Engineer: The target is NrdH-redoxin, from Gammaproteobacteria.

Target sequence: MKKIIVLIAALAIYQQWDRIKAFVAPEPPVVASSGEVILYSTAWCGYCTKARNFMNEKGIAFREEDIEKSASARQAYEALGGRGVPLLNVKGTVISGYNPQAIAKAAR

Starting antibody, heavy-chain then light-chain, each chain numbered sequentially: VH: EVQLQQSGAELVKPGASVKLSCKASGYTFTDFEMHWVKQRPGRGLEWIGRIDMEYGDAKYNLKFKSKATLTVDKPSSTAYMQLSSLTSEDSAVYYCARDHDGGFYYFDYWGQGTTLTVSS VL: QAVVTQESALTTSPGETVTLTCRSSTGAGAGPFFVNWVQEKPRHLFTGLIGGTTNRVPGVPARFSGSLIGNKAALTITGAQTEDEAIYFCALPYKSETVFGGGTKLTVL

Co-folded model of the target and the binder:
Amino acid sequence: MKKIIVLIAALAIYQQWDRIKAFVAPEPPVVASSGEVILYSTAWCGYCTKARNFMNEKGIAFREEDIEKSASARQAYEALGGRGVPLLNVKGTVISGYNPQAIAKAAR
Amino acid sequence: EVQLQQSGAELVKPGASVKLSCKASGYTFTDFEMHWVKQRPGRGLEWIGRIDMEYGDAKYNLKFKSKATLTVDKPSSTAYMQLSSLTSEDSAVYYCARDHDGGFYYFDYWGQGTTLTVSS
Amino acid sequence: QAVVTQESALTTSPGETVTLTCRSSTGAGAGPFFVNWVQEKPRHLFTGLIGGTTNRVPGVPARFSGSLIGNKAALTITGAQTEDEAIYFCALPYKSETVFGGGTKLTVL
Repeated sequence: MKKIIVLIAALAIYQQWDRIKAFVAPEPPVVASSGEVILYSTAWCGYCTKARNFMNEKGIAFREEDIEKSASARQAYEALGGRGVPLLNVKGTVISGYNPQAIAKAAR
Repeated sequence: EVQLQQSGAELVKPGASVKLSCKASGYTFTDFEMHWVKQRPGRGLEWIGRIDMEYGDAKYNLKFKSKATLTVDKPSSTAYMQLSSLTSEDSAVYYCARDHDGGFYYFDYWGQGTTLTVSS
Repeated sequence: QAVVTQESALTTSPGETVTLTCRSSTGAGAGPFFVNWVQEKPRHLFTGLIGGTTNRVPGVPARFSGSLIGNKAALTITGAQTEDEAIYFCALPYKSETVFGGGTKLTVL
């Protein structure tokens, strides 16, 4: 009886884990999106060149991080769910691939 | 639908130059890069270079840097490759191939190939 | 300079699972995320299959999958069909260039 009750309680905790995590470790405050535009790139990436040229042409200031040369850039890229290049964080909006319409929209 | 239509077969003499074309349709030409690839029997595929269709910036395989010149004509949605100082080693089938968007570099669509024969 | 190595030939049968591999002489370091797989059928019919190592090009049959196995990229055909008889090339980036493997001739008997 006690062992069955413990198993049921453990399963209930497991099933509610997302709600428990949210209560115990509250989401960090998102006071404002970053004003920063970050381009995650590699040296060989042609679409990264297109994104860079587009942002320069539109006057969108950005910082570039090479994910093959910087371990911290690679970690940030992976934390954003990156699976290809370019990956952009445009003031908190994550854009996968070269999408000039999305970049311009997010940069406003 | 995406299509890459390449120019017809060429028969040329050693020492000449040739300009091959790749006309794109069915997509926004300037949003993608175009690649050029050489195929000879027993030699597999050799990447020649790529060109940015918006800005005309090209990158080359070092082996082909003095052989090939990549250009673009935006109004006609056409990419060009000029091959110079032709020798029998340039006899091959040449392809254009598009990168897929989204940063994955799929080579998703290929032209039908242009056969170049360099013969005296 | 990078050398990309593939099996020269493989033979399989309809319904079998076959795995083609792709290895760079420069190792698994910064490059393997972006391996592309291309199929060549007779009369110069080229079709992109996989990009970014694992991402199937839209319209490619689900029996084709891409993965990493150790320091090699792999193309797996689960339940090979006779129309899968082709030459398969991998390609990967190196120093702002793209390098093709030598190609694997797959025979389906």

Analyst: The structures and binding outcomes discussed here are all computed, and none is a laboratory measurement.

Engineer: First trial: F32Y in heavy-chain CDR-H1. The phenylalanine only grazes target Y47 and K50. Does the substitution tend to improve or spoil binding?

Analyst: It is predicted to do neither, so the starting design remains the current lead. The position of the new tyrosine is not reliably modelled. One added hydroxyl at the edge of the contact probably changes little.

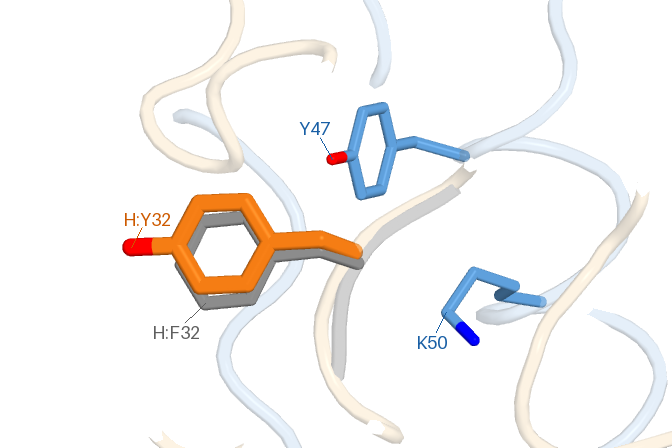
Heavy-chain F32Y, with the old side chain in gray, the new one in orange and target Y47 and K50 in blue. The close-ups each come from a single predicted structure, whose polar contacts are dashed; the text counts only contacts that most of the models share.

Engineer: Next, heavy-chain D52S + light-chain F33S. D52, in CDR-H2, packs against target K50 and forms a salt bridge with it; F33, in CDR-L1, packs on target R74. Does this variant bind more tightly or more loosely than the current lead?

Analyst: More loosely, by prediction, and the current lead stays. Neither serine has a dependable modelled position. Serine has no charge to pair with the lysine, which may explain part of the loss, but the two substitutions come together and their shares can't be separated.

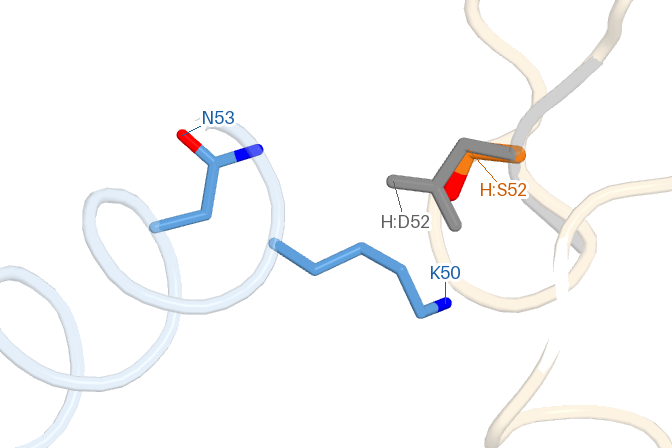
Heavy-chain D52S beside target K50 and N53.

Engineer: Now heavy-chain Y55G, in CDR-H2. The tyrosine packs on target N53 and hydrogen-bonds to target E57. Does the variant still hold on as well as before?

Analyst: Just as well, according to the predictions; the current lead is unchanged. Yet G55 keeps no lasting contact, and three others vanish: the T30 backbone hydrogen bond to target K50, E33 packing on G46, and the backbone pairing of G103 with V85. The contacts don't explain why so much can go at no predicted cost.

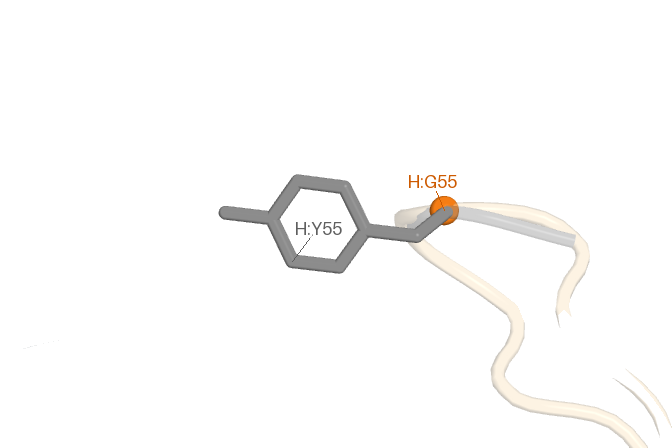
Heavy-chain Y55G, with the old binder laid onto the new pose; no target residue is close enough to be drawn.

Engineer: What should we expect from light-chain S96R? That serine, in CDR-L3, uses its side chain to hydrogen-bond to the backbone of target A43.

Analyst: Expect roughly unchanged binding, so the current lead stands. The model doesn't settle where the arginine goes. The serine's single hydrogen bond is probably not critical here.

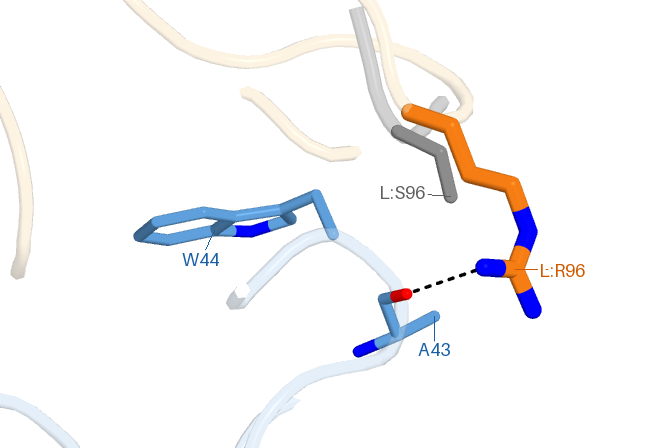
Light-chain S96R near target A43 and W44.

Engineer: Were the binder to carry heavy-chain Y55E + light-chain F33R, how would it fare? Y55 still touches target N53 and E57, and F33 still packs on target R74.

Analyst: Likely on par with the current lead, which is kept. E55 finds no steady partner. R33 sits near target R74, a like charge, but forms a salt bridge with target E78. The whole pose shifts: light-chain F34 gains I67, while heavy-chain T30 loses its bond to target K50, E33 its packing on G46, and D52 its packing on target K50. With both changes made at once, a gain from one could be hiding a loss from the other.

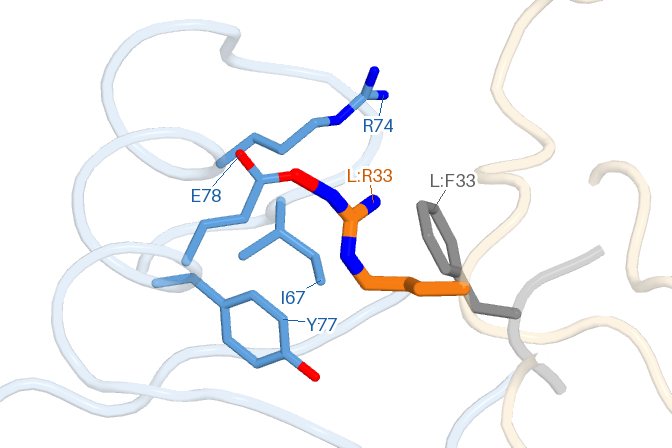
Light-chain F33R beside target I67, R74, Y77 and E78.

Engineer: Heavy-chain E33L, then, in CDR-H1. The glutamate packs on target G46, and its backbone hydrogen-bonds to Y47. Does this substitution tend to improve or spoil binding?

Analyst: It is predicted to improve it, by a large margin, and E33L becomes the current lead. L33 packs on both G46 and Y47 and keeps the backbone bond. Y55 now also packs on target K50, though the R50 side chain loses its hydrogen bond to the W44 backbone. A likely reason is that an uncharged side chain is easier to bury against glycine and tyrosine than a charged one.

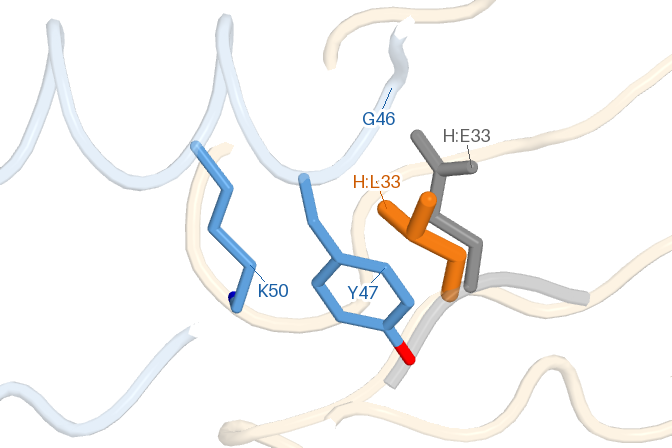
Heavy-chain E33L beside target G46, Y47 and K50.

Engineer: On that new lead, take heavy-chain D52E. D52 packs on target K50 and pairs with its charge. Is the variant's binding tighter or looser?

Analyst: Looser, the predictions say, and the current lead stays. E52 keeps both the packing and the salt bridge, so the change shows up elsewhere. Y55 no longer packs on target K50, and the backbone pairings of D101 with Y98 and G103 with V85 disappear. In return, R50 packs on G46, D57 packs on T49, and the D101 backbone bonds to Y47. The same charge on a longer side chain may fit this spot less well.

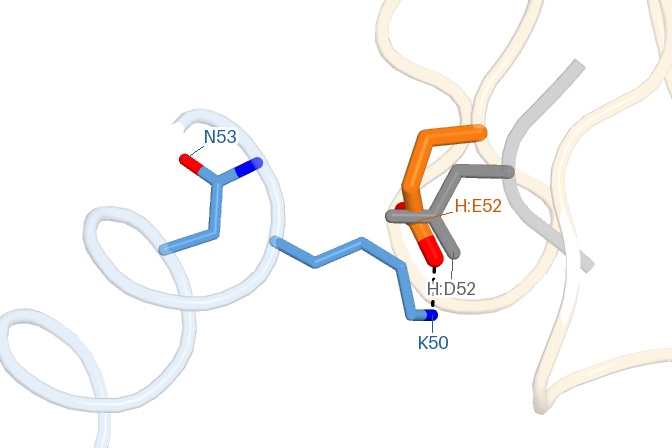
Heavy-chain D52E beside target K50 and N53.

Engineer: Next, light-chain F33R + T98W. In the current lead, F33 merely brushes target Y77 and R83, and T98, in CDR-L3, has no steady contact. Does the variant hold on as well as before?

Analyst: Yes, and better by prediction, so both substitutions are carried forward. R33 again forms a salt bridge with target E78 despite the nearby R74, and W98 packs on W44. Heavy-chain R50 now packs on G46, light-chain A30 packs on E68, and the light-chain K95 backbone pairs with that of W44; heavy-chain D101 loses its pairing with Y98. Opposite charges and stacked aromatic surface both plausibly help, but this trial can't divide the credit.

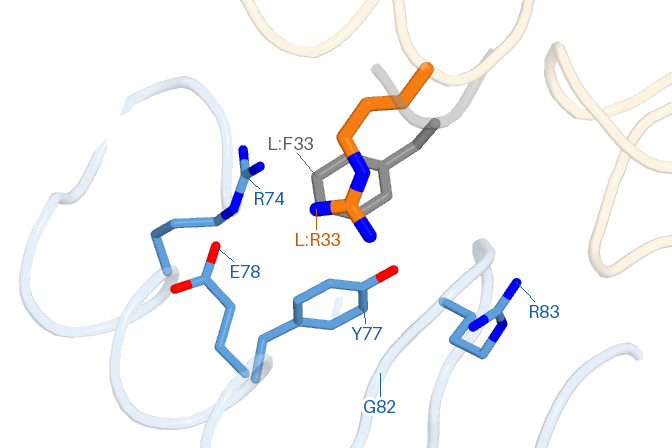
Light-chain F33R beside target R74, Y77, E78, G82 and R83.

Engineer: What would you expect of heavy-chain L33Q? L33 packs on G46 and Y47 and holds Y47 through its backbone.

Analyst: Expect roughly unchanged binding; the current lead remains. Q33 keeps all of those contacts and adds a side-chain hydrogen bond to the G46 backbone, while Y55 stops packing on target E57. Glutamine is polar but uncharged, which fits the idea that the original glutamate's charge was the problem.

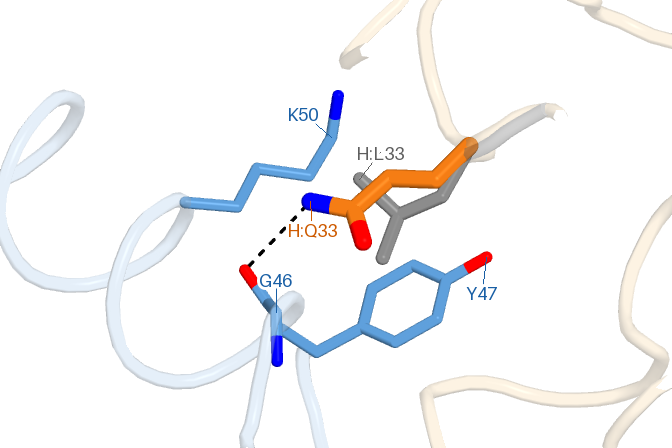
Heavy-chain L33Q beside target G46, Y47 and K50.

Engineer: Were the current lead to carry heavy-chain F32Y, how would it fare? F32 still only skims target Y47 and K50.

Analyst: Likely on par, so nothing is carried forward. Y32 makes the same faint contacts, and the D101 side chain gains a hydrogen bond to the Y98 backbone. As in the first trial, the extra hydroxyl seems to matter little at this edge.

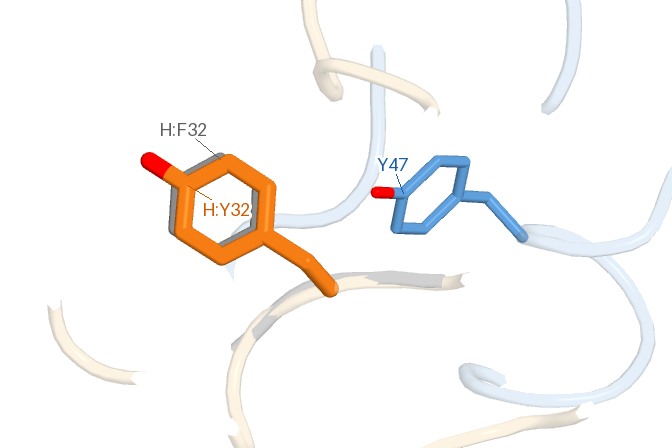
Heavy-chain F32Y beside target Y47.

Engineer: Heavy-chain Y55E + D57E, both in CDR-H2. Y55 now packs on target K50, N53, F54 and E57 and hydrogen-bonds to E57; D57 lightly touches T49 and N53. Improve or spoil?

Analyst: Spoil, and badly, in the predictions; the current lead stays. Heavy-chain E55 sits near target E57, where two negative charges should repel, and the tyrosine's broad packing is gone. Heavy-chain E57 only grazes T49, and R50 no longer packs on G46. Replacing Y55 is the likelier cause, though D57E is not tested alone.

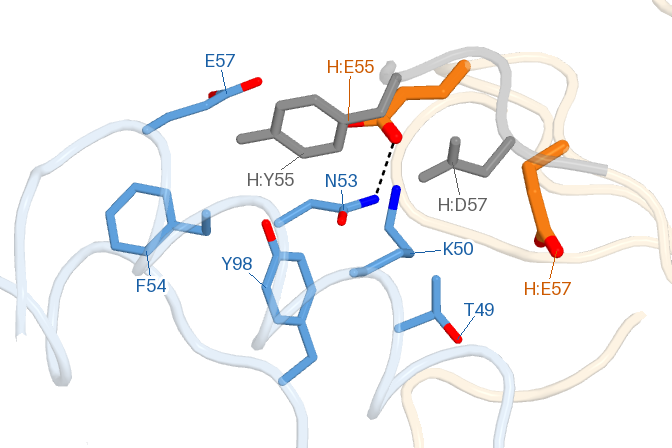
Heavy-chain Y55E and D57E near target T49, K50, N53, F54, E57 and Y98.

Engineer: Heavy-chain G102R, in CDR-H3. The glycine lightly touches target Y47, V85, P86, G97 and Y98. Tighter or looser than the current lead?

Analyst: Neither; it is predicted to bind about as well, and the lead is kept. R102 packs on Y47 and Y98, and both its backbone and its side chain hydrogen-bond to the Y98 backbone. D57 also packs on T49. The contacts alone don't say why these additions bring no predicted gain.

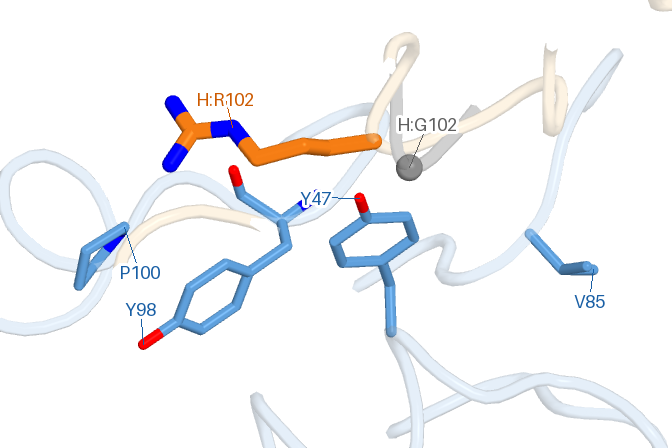
Heavy-chain G102R beside target Y47, V85, Y98 and P100.

Engineer: Now heavy-chain L33F + G103L. L33 packs on G46 and Y47 with a backbone bond to Y47; G103, in CDR-H3, pairs backbone to backbone with V85. Does the variant still hold on?

Analyst: Much less well, by prediction, and the current lead stays. F33 packs on G46, Y47 and target K50 but loses the backbone bond. L103 packs on G84, V85, S96 and G97 but loses its pairing with V85. F32 and D99 gain contacts with Y47, and light-chain N55 with R83, while R50 leaves G46 and Y55 stops packing on target K50 and E57. Both new side chains are bulkier, so crowding is a possible cause, but the blame can't be assigned to either one.

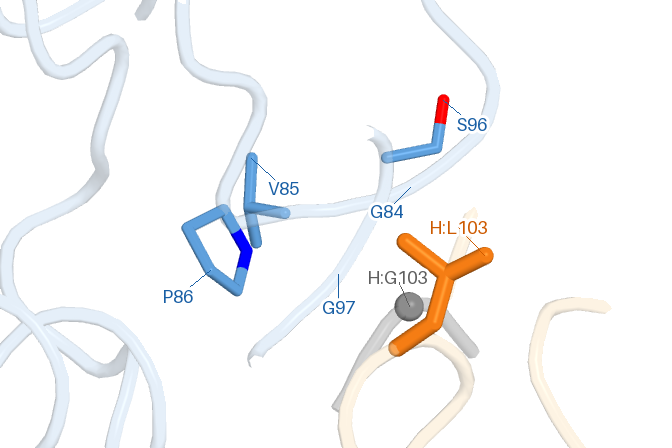
Heavy-chain G103L beside target G84, V85, P86, S96 and G97.

Engineer: What would you expect from heavy-chain R50K, in CDR-H2? The arginine packs on G46.

Analyst: Expect much weaker binding; the current lead is unchanged. The new lysine's side chain hydrogen-bonds to the W44 backbone. E54 gains a salt bridge with target K50, Y106 packs on W44, and light-chain N55 bonds to R83. But Y105 loses its packing on W44 and C45 and its side-chain bond to the Y47 backbone. The positive charge is kept, so charge alone evidently doesn't do the arginine's job.

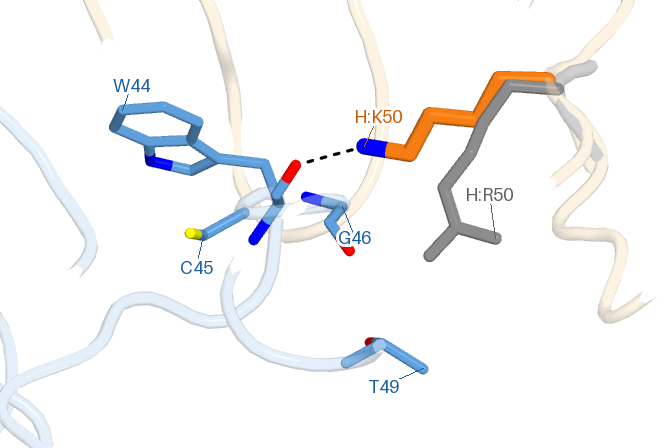
Heavy-chain R50K beside target W44, C45, G46 and T49.

Engineer: And heavy-chain R50Y + D52S? R50 packs on G46, and D52 packs on target K50 and pairs with its charge. How would that fare?

Analyst: Likely far worse than the current lead, which stands. Y50 packs on G46 and its side chain bonds to the G46 backbone, but S52 scarcely meets target K50. E54 takes up a salt bridge with that lysine, K59 bonds to the A43 backbone, and Y106 packs on W44. Y105 again loses W44 and C45, and G103 loses V85. Losing the aspartate's charge probably hurts, though the pair can't be untangled.

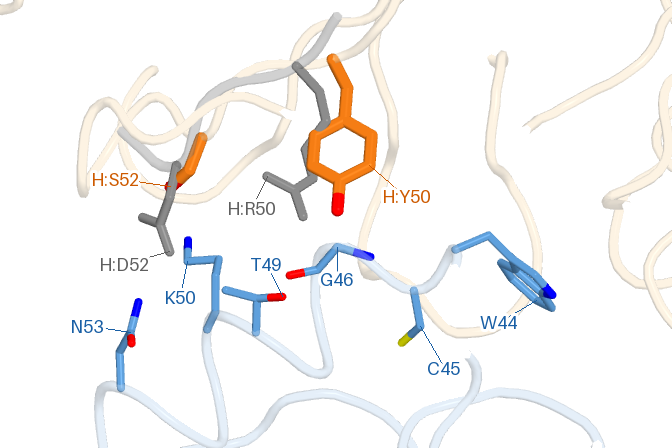
Heavy-chain R50Y and D52S near target W44, C45, G46, T49, K50 and N53.

Engineer: Which design is best overall, then?

Analyst: The one carrying heavy-chain E33L and light-chain F33R + T98W, predicted to bind far better than the start.

Final heavy-chain and light-chain sequences: VH: EVQLQQSGAELVKPGASVKLSCKASGYTFTDFLMHWVKQRPGRGLEWIGRIDMEYGDAKYNLKFKSKATLTVDKPSSTAYMQLSSLTSEDSAVYYCARDHDGGFYYFDYWGQGTTLTVSS VL: QAVVTQESALTTSPGETVTLTCRSSTGAGAGPRFVNWVQEKPRHLFTGLIGGTTNRVPGVPARFSGSLIGNKAALTITGAQTEDEAIYFCALPYKSEWVFGGGTKLTVL

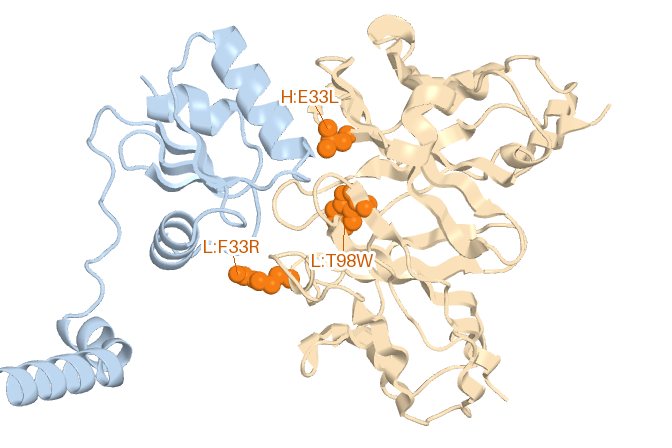
The whole final complex, with the target in pale blue, the binder in pale orange and the side chains that differ from the start as orange spheres.

Engineer: What does this target want from a binder?

Analyst: The predictions favor an uncharged side chain at heavy-chain 33, against G46 and Y47: leucine or glutamine, not glutamate. Phenylalanine there is doubtful, having been tried only alongside G103L. They favor arginine at heavy-chain 50, since lysine does far worse and tyrosine fails in company with D52S. At heavy-chain 52 they favor aspartate facing target K50; glutamate is worse even with its salt bridge intact, and serine appears only in losing pairs.

Heavy-chain 55 is less clear. Tyrosine makes broad contacts in the final design, yet glycine costs nothing in the starting one, and glutamate is level in one pair and far worse in another. A negative charge near target E57 is best avoided. Heavy-chain Y105 is never changed, but both variants at position 50 disturb its packing on W44 and C45, so that packing looks worth protecting. G103 is also safer left alone.

On the light chain, arginine at 33 to meet E78 and tryptophan at 98 to cover W44 are favored as a pair, with their separate value unknown. Heavy-chain 32 and 102 and light-chain 96 tolerate the changes tried, so they look like poor places to seek large gains.